Student: The target is a DUF982 domain-containing protein from Phyllobacterium.

Target sequence: MDDYRPFKIISVLRDGKSIGITSAYDAARYILEQWPEDAVGPKLETAKIILLKSLAHECSAAVARVAFVEGAKEAGIYIETSLRPPPTAKHGQRLGKRKPARRA

Starting binder: MRRKRILELVREVLRRLESILYNLEVNKIVEELLEIVESSPPDDEKEEIIKRLAFSLLESIREKKKAKKNSQ

Predicted starting complex, target first:
Amino acid sequence: MDDYRPFKIISVLRDGKSIGITSAYDAARYILEQWPEDAVGPKLETAKIILLKSLAHECSAAVARVAFVEGAKEAGIYIETSLRPPPTAKHGQRLGKRKPARRA
Amino acid sequence: MRRKRILELVREVLRRLESILYNLEVNKIVEELLEIVESSPPDDEKEEIIKRLAFSLLESIREKKKAKKNSQ
């Protein structure tokens, strides 16, 4: 039995750094230990419920992942890993047309 | 016969939380669940995190109920 309930990585922003979350357990620990206290809301409350369900094997880890992403978006810390992040620094962005976003 | 595992307690908490959505006695149920979670010792670090998350959720529900009362 996999008590951690691993899922596809989620990246969240903390103090200018990207932090990876790879399981329902890691998501729960992040909420408890590193979540910004002024960023609580209904999506976070839902994420706590769904994470608990996943850790109790009552829903899939993928469902818990979706709920955590919604809470992270609400808190303004979610990083969309499928898109190129903008710059690591503002100034570096404008010279970094290393690979422009391609629609196709 | 065996000590309840945190996972079984979490399942019970989740089931009772669904009841809370339909029940005006939210404070009583939440207080009862907080006592159950607090009195159940975890066996390892994984269960400790699960227990702490359940406690955090129940506290959030209690605070939401308190804020609703104050807004009246």
């Amino acid at each position: 039995m996999d008590d951690y309930r691993p899922f596809k990585i989620i990246s969240v922003l903390r103090d200018g750094k990207s932090i990876g979350i790879t399981s329902a357990y890691d998501a729960a620990r992040y909420i408890l230990e590193q979540w910004p206290e002024d960023a609580v809301g209904p999506k976070l409350e839902t994420a706590k419920i769904i994470l608990l369900k996943s850790l109790a094997h009552e829903c899939s880890a993928a469902v818990a992942r979706v709920a955590f992403v919604e809470g992270a978006k609400e808190a303004g810390i979610y990083i969309e890993t499928s898109l190129r992040p903008p710059p690591t620094a503002k100034h570096g962005q404008r010279l970094g047309k290393r690979k422009p976003a391609r629609r196709a | 016969m065996r000590r309840k595992r945190i996972l079984e307690l979490v399942r019970e908490v989740l089931r009772r939380l669904e009841s809370i959505l339909y029940n005006l006695e939210v404070n009583k149920i939440v207080e009862e669940l907080l006592e159950i979670v607090e009195s159940s010792p975890p066996d390892d670090e994984k269960e400790e995190i699960i227990k702490r998350l359940a406690f955090s959720l129940l506290e959030s529900i209690r605070e939401k109920k308190k804020a609703k009362k104050n807004s009246q």

How does this 72-residue minibinder sit on it?

Tutor: The predictions find no reliable placement for it. All the structures and binding effects here come from computation, not experiment. Each mutant is compared with the parent sequence, the best design so far.

Student: What happens when the binder takes L to S at position 14 and E to N at position 18?

Tutor: The pair is predicted to be tolerated, with no real gain, so the parent stays. Both replacements lie in helix 1, and with neither design settling on the target, we learn little about them.

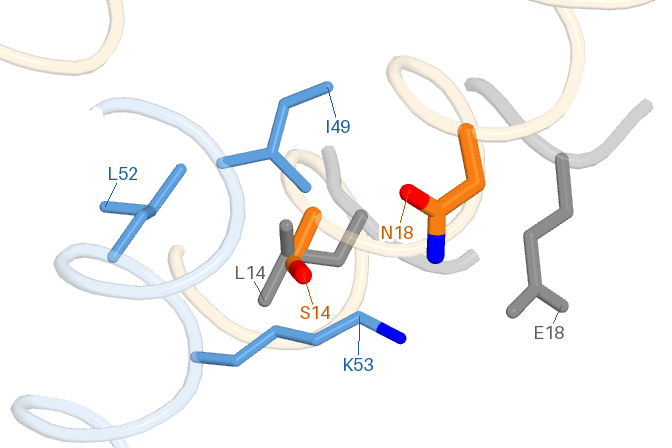
L to S at position 14 and E to N at position 18 near target I49, L52 and K53, with old side chains gray, new ones orange and target residues blue. Each close-up shows one of several predicted models, with close polar atoms joined by dashes; some don't hold up in repeat predictions, and the text doesn't count them.

Student: And E to G at position 45 with I to Y at position 49?

Tutor: That is a predicted loss, and we discard it. Helix 3 gains a flexible glycine and a bulky ring, but the binder still has no dependable position, so contacts offer no explanation.

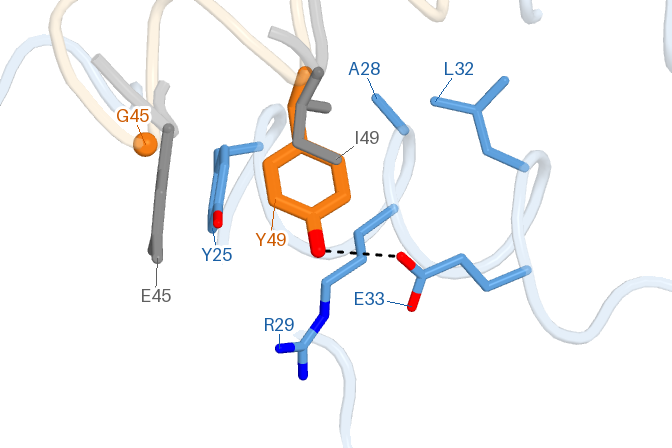
E to G at position 45 and I to Y at position 49, near target Y25, R29 and L32.

Student: What about I to V at position 49 with S to G at position 60?

Tutor: This mutant is predicted to bind more tightly and becomes the parent. The binder now settles, with V49 against target Y25, A28 and R29, while G60, also in helix 3, makes no lasting contact. Valine, one carbon smaller than isoleucine, may fit that spot better, though either replacement could be responsible.

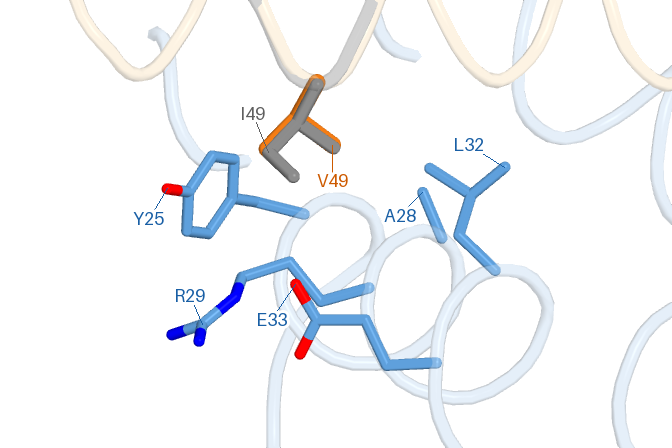
I to V at position 49, beside target Y25, A28 and R29.

Student: How about K to R at position 46 and K to A at position 65?

Tutor: They are predicted to boost binding, and both carry forward. In helix 3, K46 lies against target D3, Y4 and Y25, forming a salt bridge with D3. R46 touches the same three but hydrogen-bonds to the D3 backbone instead. Its broad, flat tip may suit these tyrosines. Position 65 has no steady contact either way, though an indirect contribution is possible.

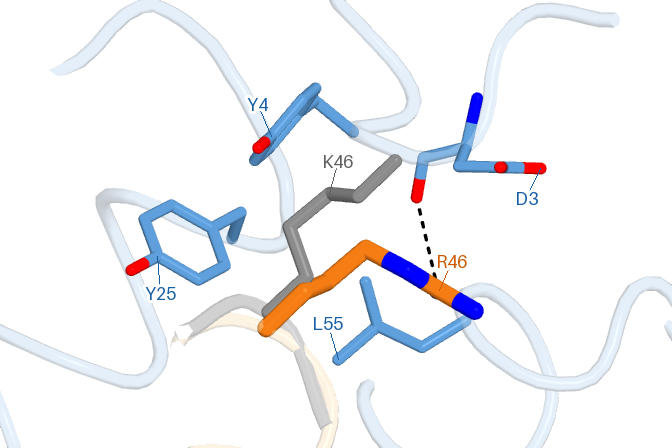
K to R at position 46, with target D3, Y4 and Y25.

Student: Suppose we make I to Y at position 50 and R to F at position 52.

Tutor: That is predicted to be very damaging, so we keep the parent. There, helix 3 rests I50 on target L55, while R52 leans on target L32 and pairs with E33. The mutant has no reliable placement. Phenylalanine cannot make that salt bridge, and tyrosine may crowd the interface, but we cannot separate the two.

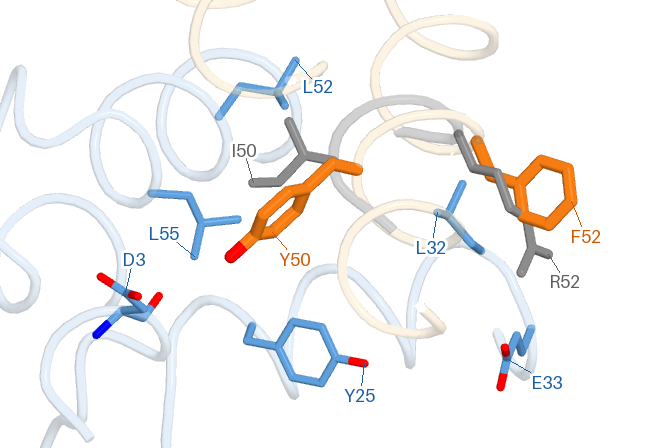
I to Y at position 50 and R to F at position 52, near target L32, E33 and L55.

Student: And R to A at position 46 with L to M at position 53?

Tutor: A large predicted loss, also discarded. The parent's L53, in helix 3, nestles among target A28, L32, K48 and L52, and the mutant no longer docks convincingly. Alanine probably cannot reach what R46 holds, and flexible methionine may fill the leucine's place less snugly.

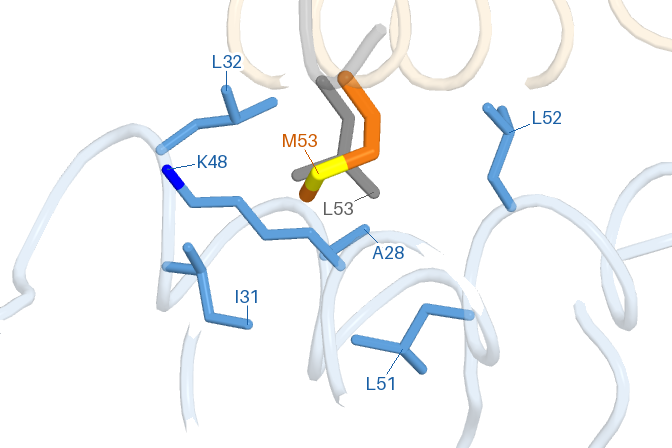
L to M at position 53, among target A28, L32, K48 and L52.

Student: What of M to S at position 1 and L to A at position 57?

Tutor: They are predicted to be harmless, but no better, so the parent stands. Position 1 is in a loop with no stable target contact. In helix 3, L57 touches target K48 and I49, whereas A57 keeps only K48. Nearby, binder L53 trades target L32 for L51, and binder S56 settles against K48. One salt bridge forms and another breaks, so the changes may cancel.

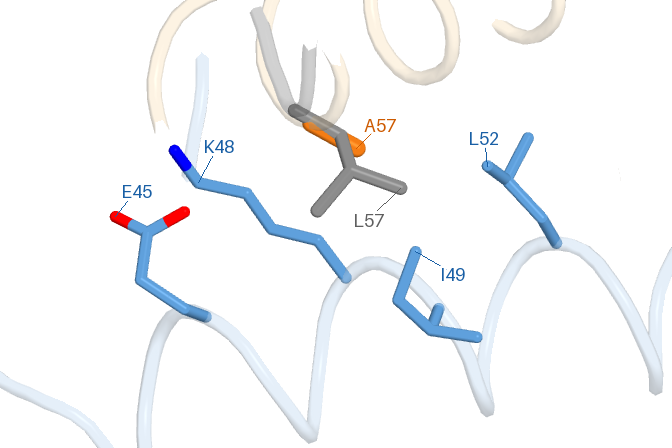
L to A at position 57, beside target K48 and I49.

Student: Then V to A at position 49 with L to I at position 57?

Tutor: This is predicted to diminish binding and is dropped. I57 adds a contact with target L52, but A49 loses target A28. Binder L7 and L14 also slip off target A56 and I49, and R46 loses its hydrogen bond. Alanine may be too small here, or isoleucine may shift the helix.

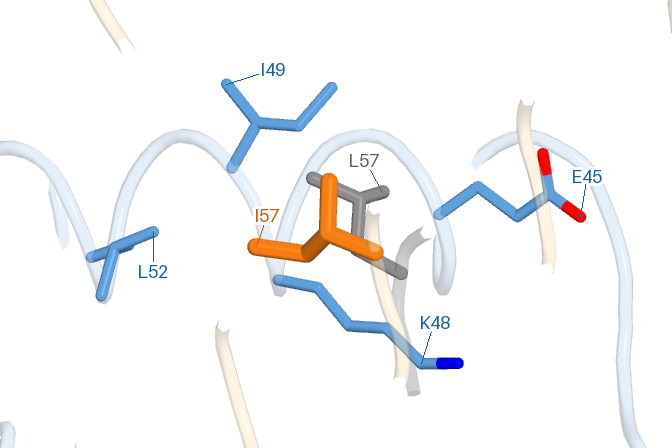
L to I at position 57, with target K48, I49 and L52.

Student: What about V to M at position 49 and S to Q at position 56?

Tutor: The mutant is predicted to bind far more weakly, and the parent remains. With no credible placement left, both the V49 packing and the hydrogen bond from S56, in helix 3, to target K48 disappear. Both new side chains are longer, which suggests limited room at one position or both.

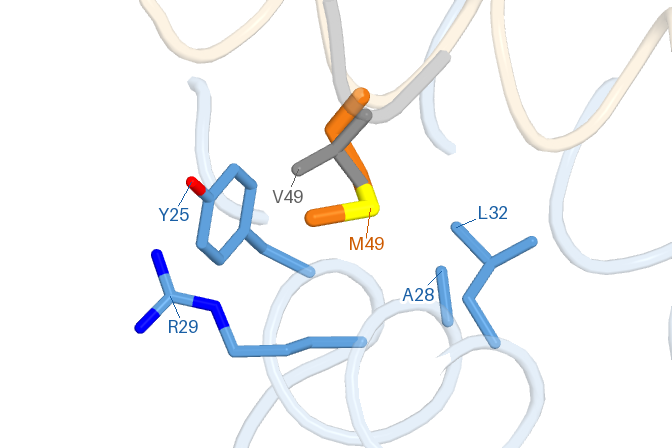
V to M at position 49, near target Y25, A28 and R29.

Student: And R to K at position 46 with I to T at position 50?

Tutor: That is predicted to be harmful, so it goes no further. K46 touches only target D3, losing both tyrosines and the backbone hydrogen bond. T50 merely grazes target L52 and L55, where isoleucine rests properly on L55. A smaller, polar side chain probably covers that leucine poorly, though the lysine may share the blame.

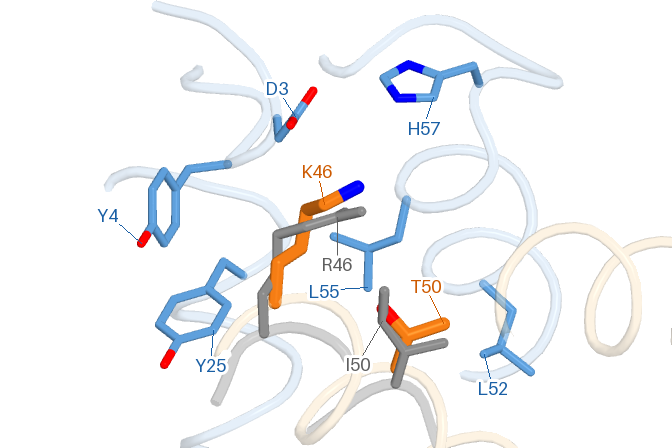
R to K at position 46 and I to T at position 50, near target D3, Y4, Y25 and L55.

Student: How do N to E at position 27 and D to R at position 43 fare?

Tutor: They are predicted to be advantageous and join the parent sequence. Neither position 27, in helix 2, nor position 43, in a loop, holds a target contact before or after. The interface doesn't explain this gain, which might come through the binder's own fold.

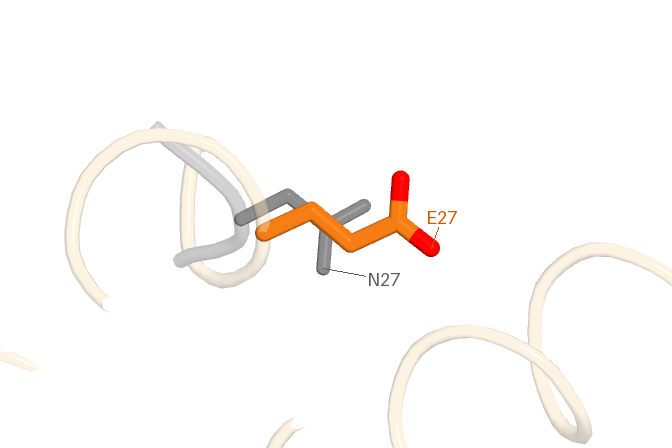
N to E at position 27, with no target residue close enough to draw.

Student: What about R to D at position 11 and E to L at position 45?

Tutor: A predicted loss, so neither is kept. In helix 1, R11 lies against target A56 and E58, hydrogen-bonding to the A56 backbone and forming a salt bridge with E58. D11 gives that up and puts a negative charge near E58, so repulsion is a likely cause. Position 45 only brushes target Y25 either way.

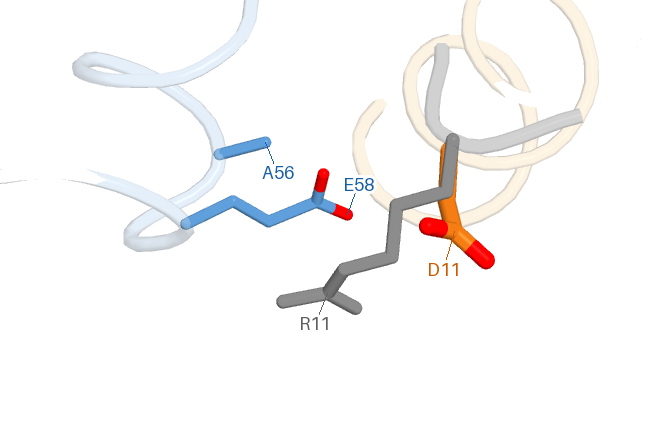
R to D at position 11, beside target A56 and E58.

Student: And L to M at position 7 with E to R at position 48?

Tutor: Predicted binding is essentially unchanged, and so is the parent. In helix 1, methionine rests on target A56 just as leucine does. Position 48, in helix 3, has no steady contact, which may be why reversing its charge is tolerated.

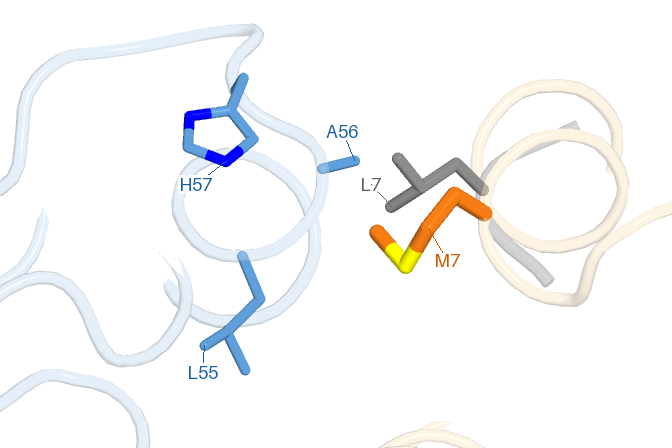
L to M at position 7, next to target A56.

Student: What about N to P at position 23 with L to A at position 57?

Tutor: This brings a large predicted gain and becomes the parent. Again A57 keeps only target K48, while binder L53 gains target L51 and S56 settles against K48. Binder R11 loses target E58, and L14 loses target I49. P23, in helix 2, has no steady target contact, like the asparagine before it. Since A57 brings no gain in the earlier mutant, proline may help by shaping the binder, alone or with A57, but the contacts don't settle it.

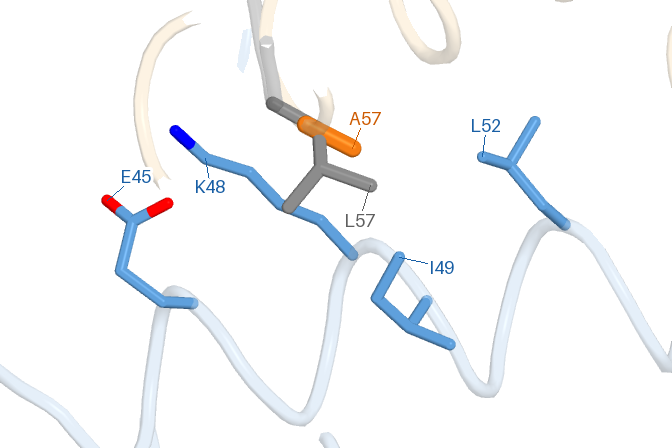
L to A at position 57, near target K48, I49 and L52.

Student: And L to Y at position 14 with A to I at position 54?

Tutor: They are predicted to diminish binding sharply and are left out. Y14 keeps the leucine's contact with target K53 and adds a hydrogen bond to E58, while position 54, in helix 3, still touches target L52. Binder R11 regains its salt bridge, but L53 loses target L51. The extra bulk may push helix 3 out of place, despite the added contacts.

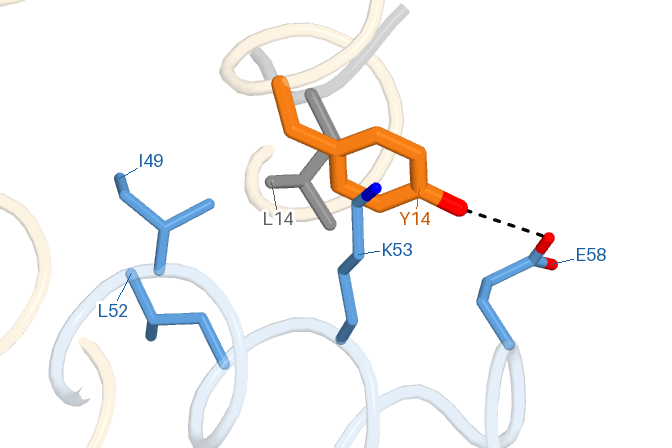
L to Y at position 14, with target K53 and E58.

Student: What about L to A at position 7 and I to Q at position 61?

Tutor: That is predicted to be very harmful, and the parent stays. A7 still touches target A56, and position 61, in helix 3, skims target I49 either way. Binder R11 and R46 even regain their bonds to target E58 and D3, so the contacts don't explain the loss. Removing two hydrophobic side chains might weaken the binder's own packing.

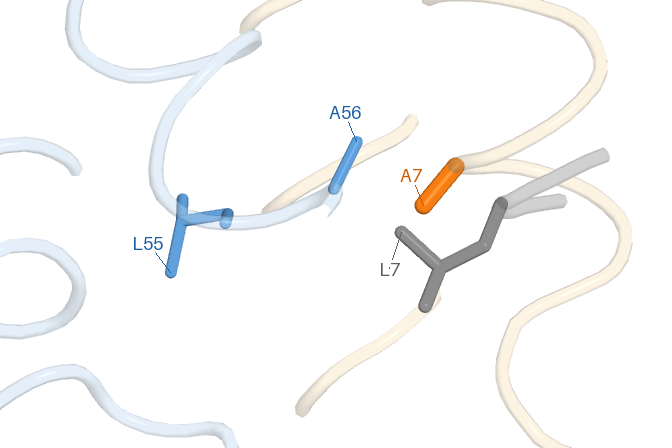
L to A at position 7, near target L55 and A56.

Student: Which design comes out best overall?

Tutor: The one carrying P23, E27, R43, R46, V49, A57, G60 and A65. It is predicted to bind far more tightly than the start, with a confidently modelled interface.

Final sequence: MRRKRILELVREVLRRLESILYPLEVEKIVEELLEIVESSPPRDEREEVIKRLAFSALEGIREKAKAKKNSQ

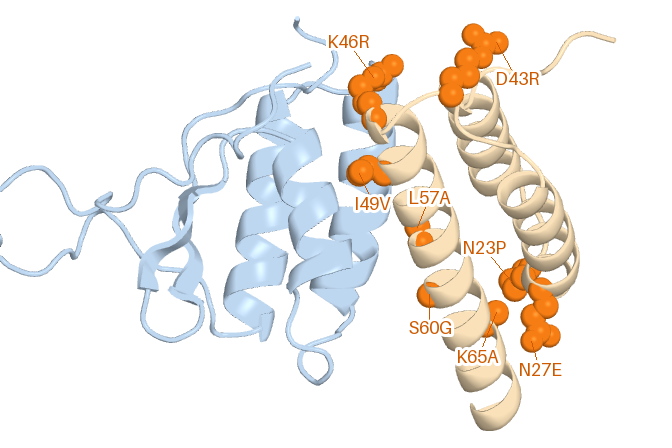
The final complex, with the target pale blue, the binder pale orange and side chains that differ from the start as orange spheres.

Student: So what does this target want from a binder?

Tutor: The predictions favor a closely fitting helix 3, with valine at position 49 against target Y25 and R29, isoleucine at 50 on L55, and leucine at 53 among A28, K48, L51 and L52. Small residues at 54, 56 and 57 sit against target L52 and K48, and arginine at 46 covers D3, Y4 and Y25. Helix 1 adds hydrophobic L7, V10 and L14, with R11 bonding to the target's A56 backbone. Complementary charges complete the interface: binder R15, E18, E45 and R52 pair with target E58, K53, R29 and E33, respectively.

The predictions disfavor added bulk at 49, 50, 54 and 56, losing the arginines at 46 and 52, and negative charge near target E58. Since replacements come in pairs, each of these single-position preferences remains an inference.